# A nanobody against a MarR family regulator

The target's only tryptophan sat on a helix within the binding site, where it made a hydrogen bond with the backbone of the nanobody's CDR3 loop. That target was a DNA-binding MarR family transcriptional regulator from Microbacterium. All structures and binding outcomes described here were predicted by computer, and none was measured in an experiment.

Target sequence: MSTPLQQEIGRTERVLDALLTERVLEGGPFGSVTEWVAANILAIASLTTTDLQGALAVRAGDLDVTLERMSNAGLVMIDGDRVTLSASGLSALQAGRIKTSHVASRITQAITSADREATVRTLSAVRDIASRFRESGIPAK

Starting nanobody: QVQLQESGGGLVQAGGSLRLSCAVSGIISINSFSYWYRQAPGKQRELVAIIFGFGWIKYADSAKGRFTISRDNTKNTVYLQMDNLKPEDTAVYYCNAADIFGSYWGQGTQVTVSS

Structure prediction before any mutation:
């Protein structure tokens, strides 16, 4: 059975994805939240397609299609299985980050340090528990 | 604002161990991830290890088997445990964190491995 916590996490993610899509990505070269997240990861280091799939997890979807679109848009370079964020991709990411930094600052200002710290601990615990079930499976009834 | 504070660097003899810490404060996205990279004098930056919010971990070949990245959920701190240190591990080690809103950098901590 899901709890109100899991539902609140899901609702929050959907609102943030909608905000990103409608106000940050609109009019720019990234076609989806998945592309935006992939660009943020690739800004750190080039990765193989397999590693990028792992980093994106359930968000990855059809990564081959996503990477082809990003490559055609000039956002990434693909050499064999290695994916690299292009200079144009980095510029586009930085432009979007100006907008996302405003949102992040506003959220930080609205939340006390104690609440933020408790939320971090809670979300980390949820991730840890979920990861263990992903590794070992969920028991049958 | 997200803040990163590295600690744990220093001088150690070859074969020794160090644990680097990176205290992360600020807003946490469910898609956040953390990583360590290093830069030795006259060399390009090298990614050392990444830990993603879902627990997926990737190591550079130079780090495999010797270094361990981890996260302490109660302290919002990312660690890099470095064992069997070699002189070629001498570098400034940087901690970074990223989420869908941006990426954030630490100041770096010097690791020096003497023979």
């Amino acid at each position: 059975m899901s709890t109100p916590l899991q539902q609140e996490i899901g609702r929050t993610e959907r609102v943030l994805d909608a905000l990103l899509t409608e106000r940050v990505l609109e009019g720019g070269p990234f076609g989806s939240v998945t592309e935006w997240v992939a660009a943020n990861i690739l800004a750190i280091a080039s990765l193989t397609t397999t590693d990028l799939q792992g980093a994106l997890a359930v968000r990855a979807g059809d990564l081959d299609v996503t990477l082809e679109r990003m490559s055609n848009a000039g956002l990434v370079m693909i050499d064999g299985d290695r994916v690299t964020l292009s200079a144009s991709g980095l510029s586009a990411l930085q432009a979007g980050r100006i907008k996302t930094s405003h949102v992040a600052s506003r959220i930080t200002q609205a939340i006390t340090s104690a609440d933020r710290e408790a939320t971090v601990r809670t979300l980390s615990a949820v991730r840890d528990i979920a990861s263990r079930f992903r590794e070992s499976g969920i028991p049958a009834k | 604002q997200v803040q990163l504070q590295e600690s744990g660097g220093g001088l150690v003899q070859a074969g020794g161990s160090l644990r680097l810490s990176c205290a992360v404060s600020g807003i946490i996205s469910i898609n956040s991830f953390s990583y360590w990279y290093r830069q030795a004098p006259g060399k390009q930056r090298e990614l050392v290890a990444i830990i993603f919010g879902f627990g997926w971990i990737k190591y550079a070949d130079s780090a495999k088997g010797r270094f361990t990245i981890s996260r302490d959920n109660t302290k919002n701190t990312v660690y890099l445990q470095m064992d069997n240190l070699k002189p070629e591990d001498t570098a400034v080690y940087y901690c970074n964190a990223a989420d869908i809103f941006g990426s954030y950098w630490g100041q770096g901590t010097q690791v020096t491995v003497s023979s």

Residues are numbered sequentially along each chain, not by an antibody scheme. Each variant was built on the best design so far, called the current lead, and compared with it.

## The CDR2 flank and the CDR3 tip

The first replacement, K58I in CDR2, raised computed binding. The lysine had lain against target D51 and formed a salt bridge with it. Isoleucine gave up the charge pair but stayed against D51 and also reached target L47, while binder N76 lost touch with target V120. Exposed salt bridges often contribute little because water competes for both charges, so nonpolar contact may have been the better trade. This variant became the current lead.

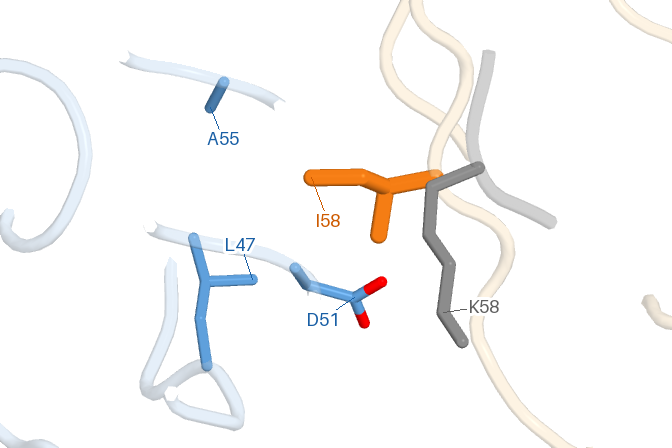
K58I beside target L47, D51 and A55, with the old side chain in gray, the new one in orange and target residues in blue. Throughout, dashed lines are the polar contacts of just the one model drawn; the description keeps to bonds found in a majority of the models.

With F101W in CDR3, computed binding went up again. Phenylalanine had rested on target T100, V103 and A104, with a backbone hydrogen bond to T100. Tryptophan kept that bond and spanned from T100 and V103 to target L16 and L20, suggesting that the larger ring better filled the space between helices. Elsewhere, binder I100 gained contact with target V37, and binder G53 lost its backbone hydrogen bond to target R127. W101 was carried forward.

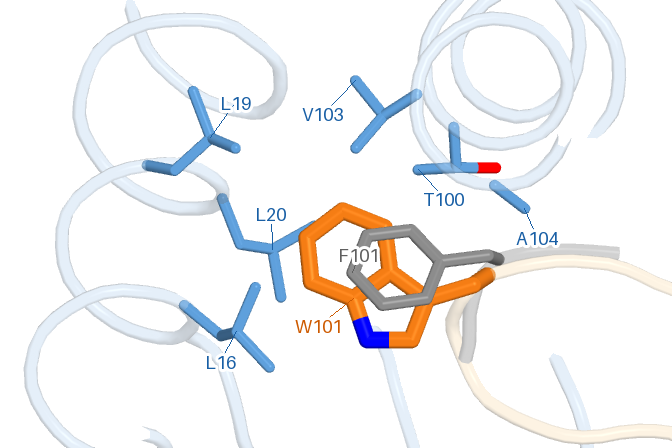
F101W among target L16, L19, L20, T100, V103 and A104.

## The CDR1 aromatics and position 101

Making F33I and Y35V together in CDR1 left computed binding about where it was, and neither was kept. Both smaller side chains still reached target I44, although position 33 let go of target I41 and binder N73 parted from target S124. Aliphatic groups apparently covered I44 about as well as the rings had.

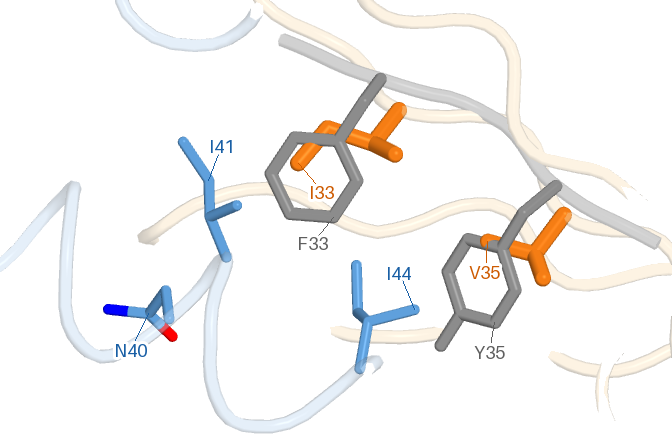
F33I and Y35V next to target N40, I41 and I44.

Computed binding fell sharply with W101D. The variant could not be placed reliably on the target, so its contacts could not be read. The likely cause was that a short, charged aspartate could neither fill the space the tryptophan had occupied nor shed its water cheaply among target L16, L20 and V103.

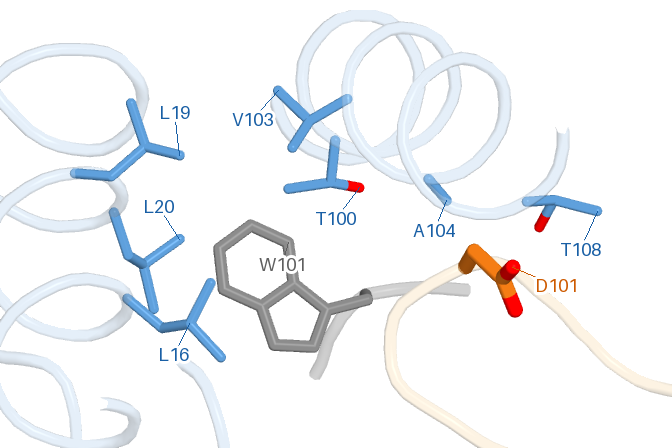
W101D shown with target L16, L19, L20, T100, V103, A104 and T108.

W101M also brought computed binding down, though less steeply. Methionine preserved the backbone bond to target T100 and the packing against T100 and V103, but did not reach target L16 or L20. Binder F54 picked up target A55, while binder W56 and I100 lost their packing with target D51 and V37, respectively. Hydrophobic character alone seemed insufficient without the breadth of the indole ring, and tryptophan stayed.

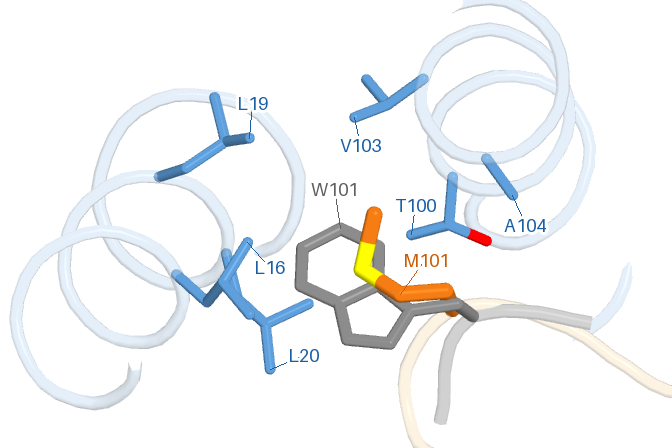
W101M among target L16, L19, L20, T100, V103 and A104.

## The beginning of CDR1

I27V made no appreciable difference to computed binding. Isoleucine had only grazed target R116 and V120, whereas valine settled against R116, and binder N73 lost contact with target S124. These looked like minor adjustments at the rim, and the current lead was unchanged.

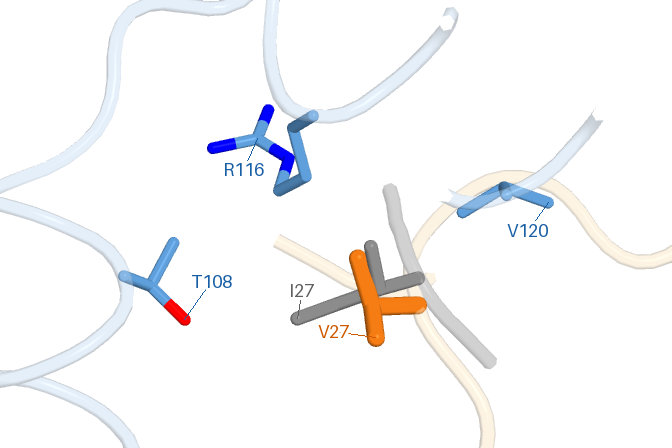
I27V near target T108, R116 and V120.

Computed binding likewise held steady with S29V, which was not adopted. Serine had made a backbone hydrogen bond to target R127, and valine had no persistent partner. That bond was presumably worth little, as is common where water can take over.

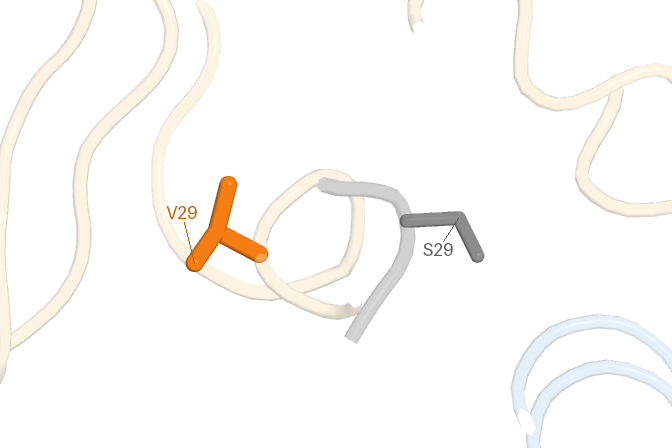
S29V with the old binder laid onto the new pose and no target residue close enough to draw.

## Around the target's I44 and A55

The pairing of Y35G in CDR1 with I58F in CDR2 sent computed binding far down. Glycine abandoned the contact with target I44. Phenylalanine still touched target L47 but no longer D51, and binder N76 regained target V120. Removing the side chain at 35 may have left a gap and loosened the strand, or the ring at 58 may have fitted poorly. Neither replacement was tried alone, so the loss could not be assigned.

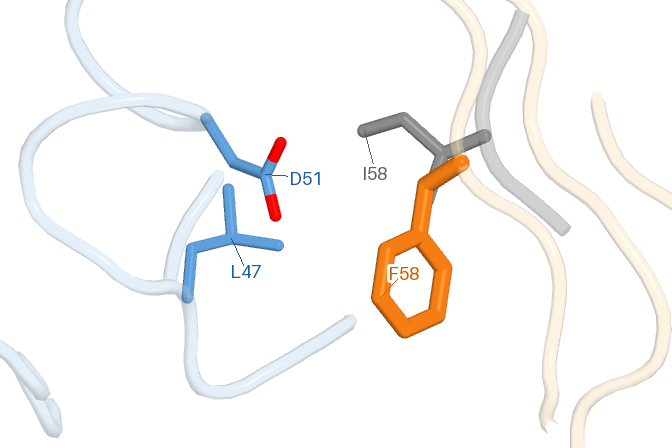
I58F beside target L47 and D51.

Computed binding rose with F54N in CDR2. The phenylalanine had leaned on target A57, whereas asparagine hydrogen-bonded to the backbone of target G54 and A55. Those residues lay near the end of a helix, where carbonyl groups often lack partners, so an amide plausibly served better than a ring. Binder N73 lost its contact with target S124, and N54 joined I58 and W101 in the current lead.

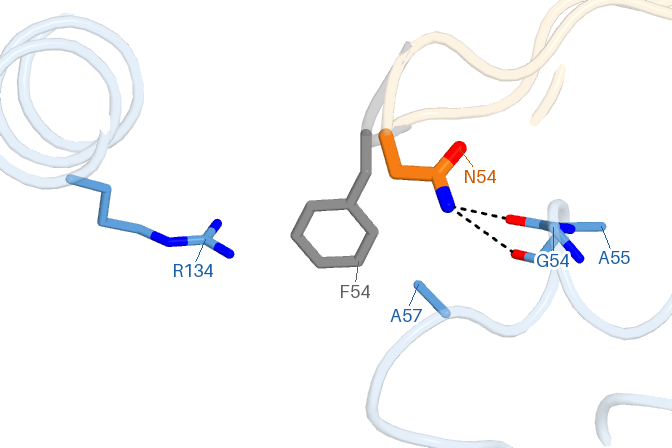
F54N with target G54, A55, A57 and R134.

Back in CDR1, Y35K lowered computed binding. Lysine still lay against target I44, which the binder's framework residue L47 now touched as well, but the backbone hydrogen bond from binder I100 to target W36 disappeared. The cost may have come from that lost bond, from placing a charge beside a nonpolar patch, or from both.

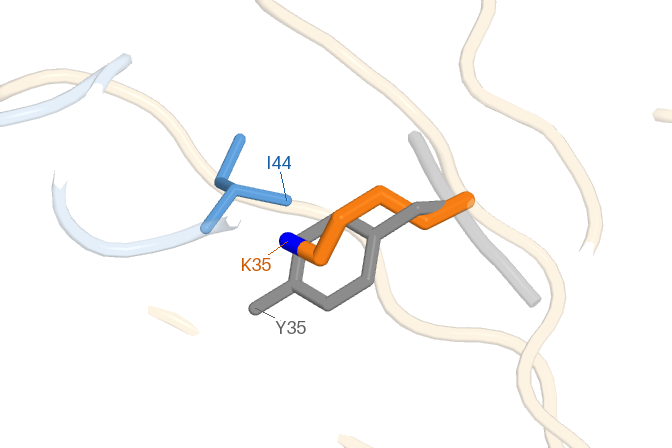
Y35K next to target I44.

When F52Y was tried in CDR2, computed binding went down. Both rings sat on target I41 and A55, so the contacts did not explain the drop. One possibility was that the added hydroxyl had too little room or no polar partner.

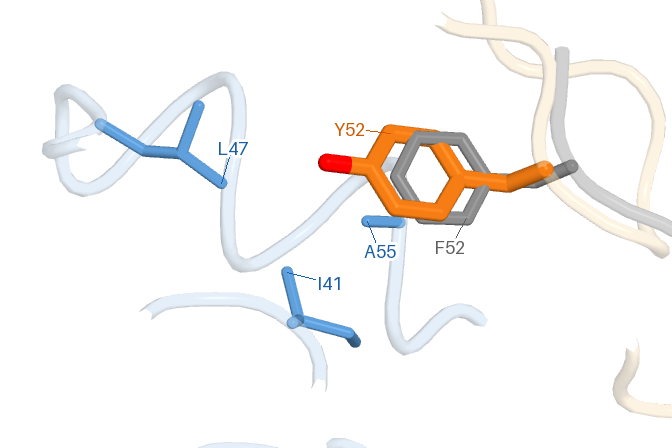
F52Y beside target I41, L47 and A55.

Combining S29V with F52W also reduced computed binding. Position 29 lost what was by then only a faint contact with target R127, while tryptophan met the same target I41 and A55 as phenylalanine had. Because S29V had been neutral in an earlier lead, suspicion fell on F52W. A site with little room beyond a phenyl ring would account for both the tyrosine and the tryptophan results. F52 remained.

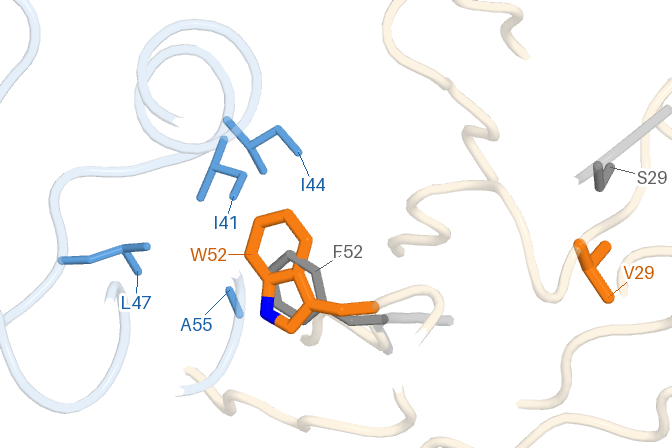
The S29V and F52W variant, with target I41, I44, L47 and A55.

## The rim and the CDR1 face

S29K in CDR1 with S103T in CDR3 produced no real change in computed binding, and the pair was dropped. Lysine found no stable partner where serine had brushed target R127, and threonine skimmed target R97 just as its predecessor had. Binder I100 lost its packing with target V37. Both replaced positions seemed too peripheral to matter much.

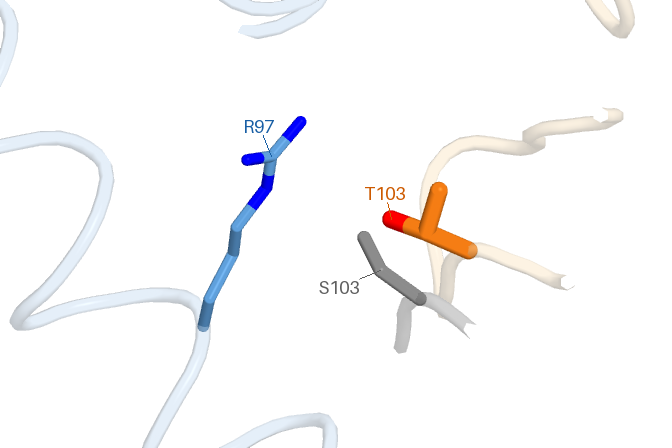
S103T near target R97.

Computed binding stayed level with F33L. In the current lead, phenylalanine touched target N40, I41 and I44, while leucine reached only I44. As with the earlier isoleucine, the ring's wider reach appeared dispensable, but leucine offered no gain and was not retained.

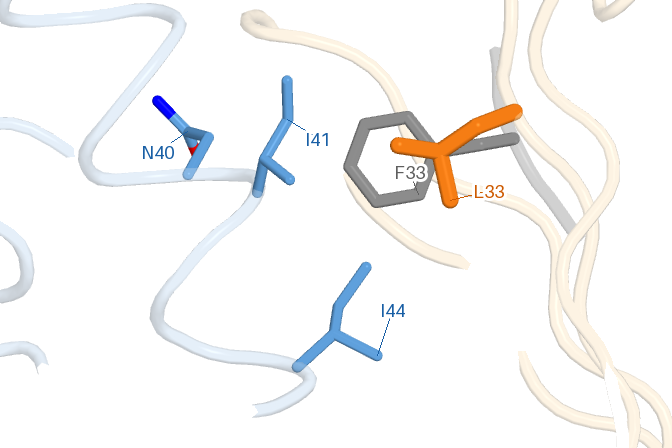
F33L beside target N40, I41 and I44.

Y35V, now on its own, left computed binding essentially unchanged, so tyrosine stayed. Valine maintained the contact with target I44. Read alongside the lysine variant and the glycine-containing pair, this suggested that position 35 needed some uncharged bulk against I44, though not necessarily a ring.

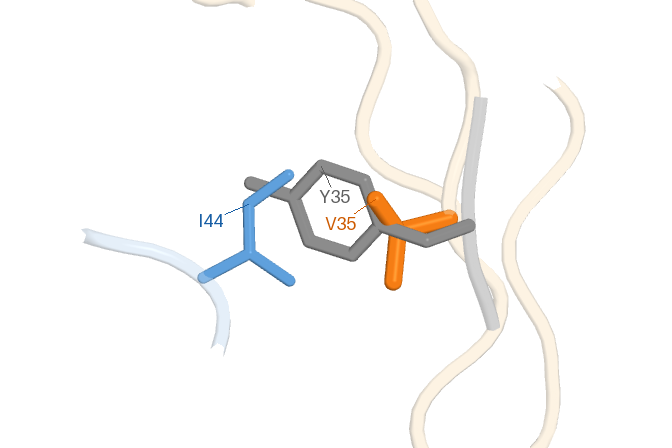
Y35V next to target I44.

## CDR3 along the target's W36 helix

The replacement I100L had little effect on computed binding and was not kept. Leucine reproduced the backbone hydrogen bond to target W36 and the packing against W36 and V37, as might be expected of so similar a side chain. Binder W56 gained a hydrogen bond to the backbone of target D51 without evident benefit.

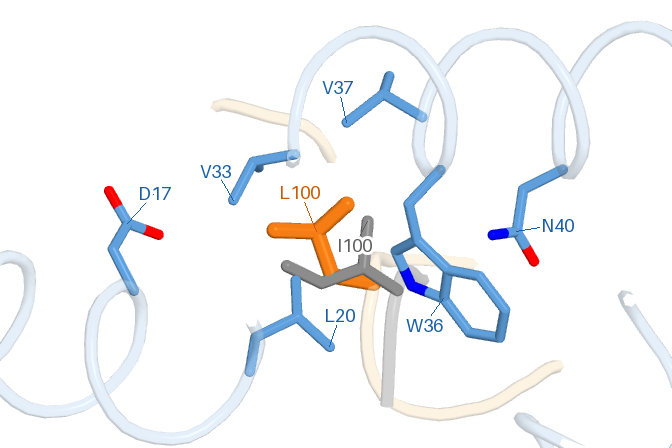
I100L among target D17, L20, V33, W36, V37 and N40.

With A98F and I100P together, computed binding went up, and both entered the current lead. Alanine had made no lasting contact, whereas phenylalanine lay against target N40. Proline kept the backbone bond to target W36 but gave up the packing with W36 and V37. The nanobody also shifted, bringing binder I28, N31 and L47 against target R127, V37 and I44, respectively. The ring may have filled an empty space while proline stiffened the loop, but their contributions could not be separated from each other or from the shift.

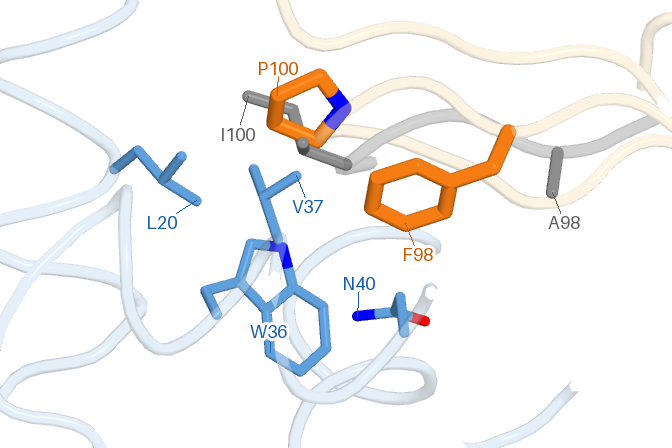
A98F and I100P with target L20, W36, V37 and N40.

## The interface as a whole

That last variant was the best overall, carrying F54N, K58I, A98F, I100P and F101W. Its computed binding was far above that of the starting nanobody, and its interface was predicted with confidence.

Final nanobody: QVQLQESGGGLVQAGGSLRLSCAVSGIISINSFSYWYRQAPGKQRELVAIIFGNGWIIYADSAKGRFTISRDNTKNTVYLQMDNLKPEDTAVYYCNAFDPWGSYWGQGTQVTVSS

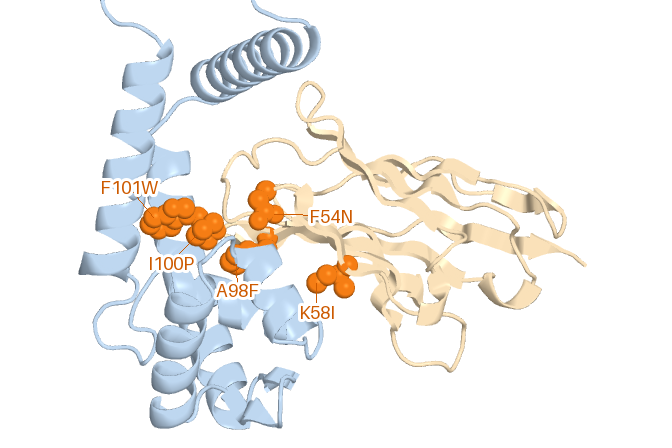
The final complex, with the target in pale blue, the binder in pale orange and side chains that differ from the start as orange spheres.

In CDR3, the predictions favored a broad aromatic side chain at position 101. Tryptophan, which finished among target L16, L19, L20, V24, T100 and V103, did better than phenylalanine or methionine and far better than aspartate. They also favored F98 and P100 as a pair, with the ring against target N40 and the loop backbone bonded to target W36.

In CDR2, they favored a plain phenyl ring at 52 against target I41 and A55, a small amide at 54 to meet the target backbone, and isoleucine over lysine at 58. Binder W56, never varied, lay across target D51, G54 and A55. In CDR1, positions 33 and 35 accepted either aromatic or branched nonpolar side chains against target I44, while the replacements at rim positions 27 and 29, like that at 103 in CDR3, offered no gain.

The choices to avoid, on these predictions, were a smaller or charged side chain at 101, lysine at 35, a ring larger than phenylalanine's at 52, and glycine at 35 combined with phenylalanine at 58.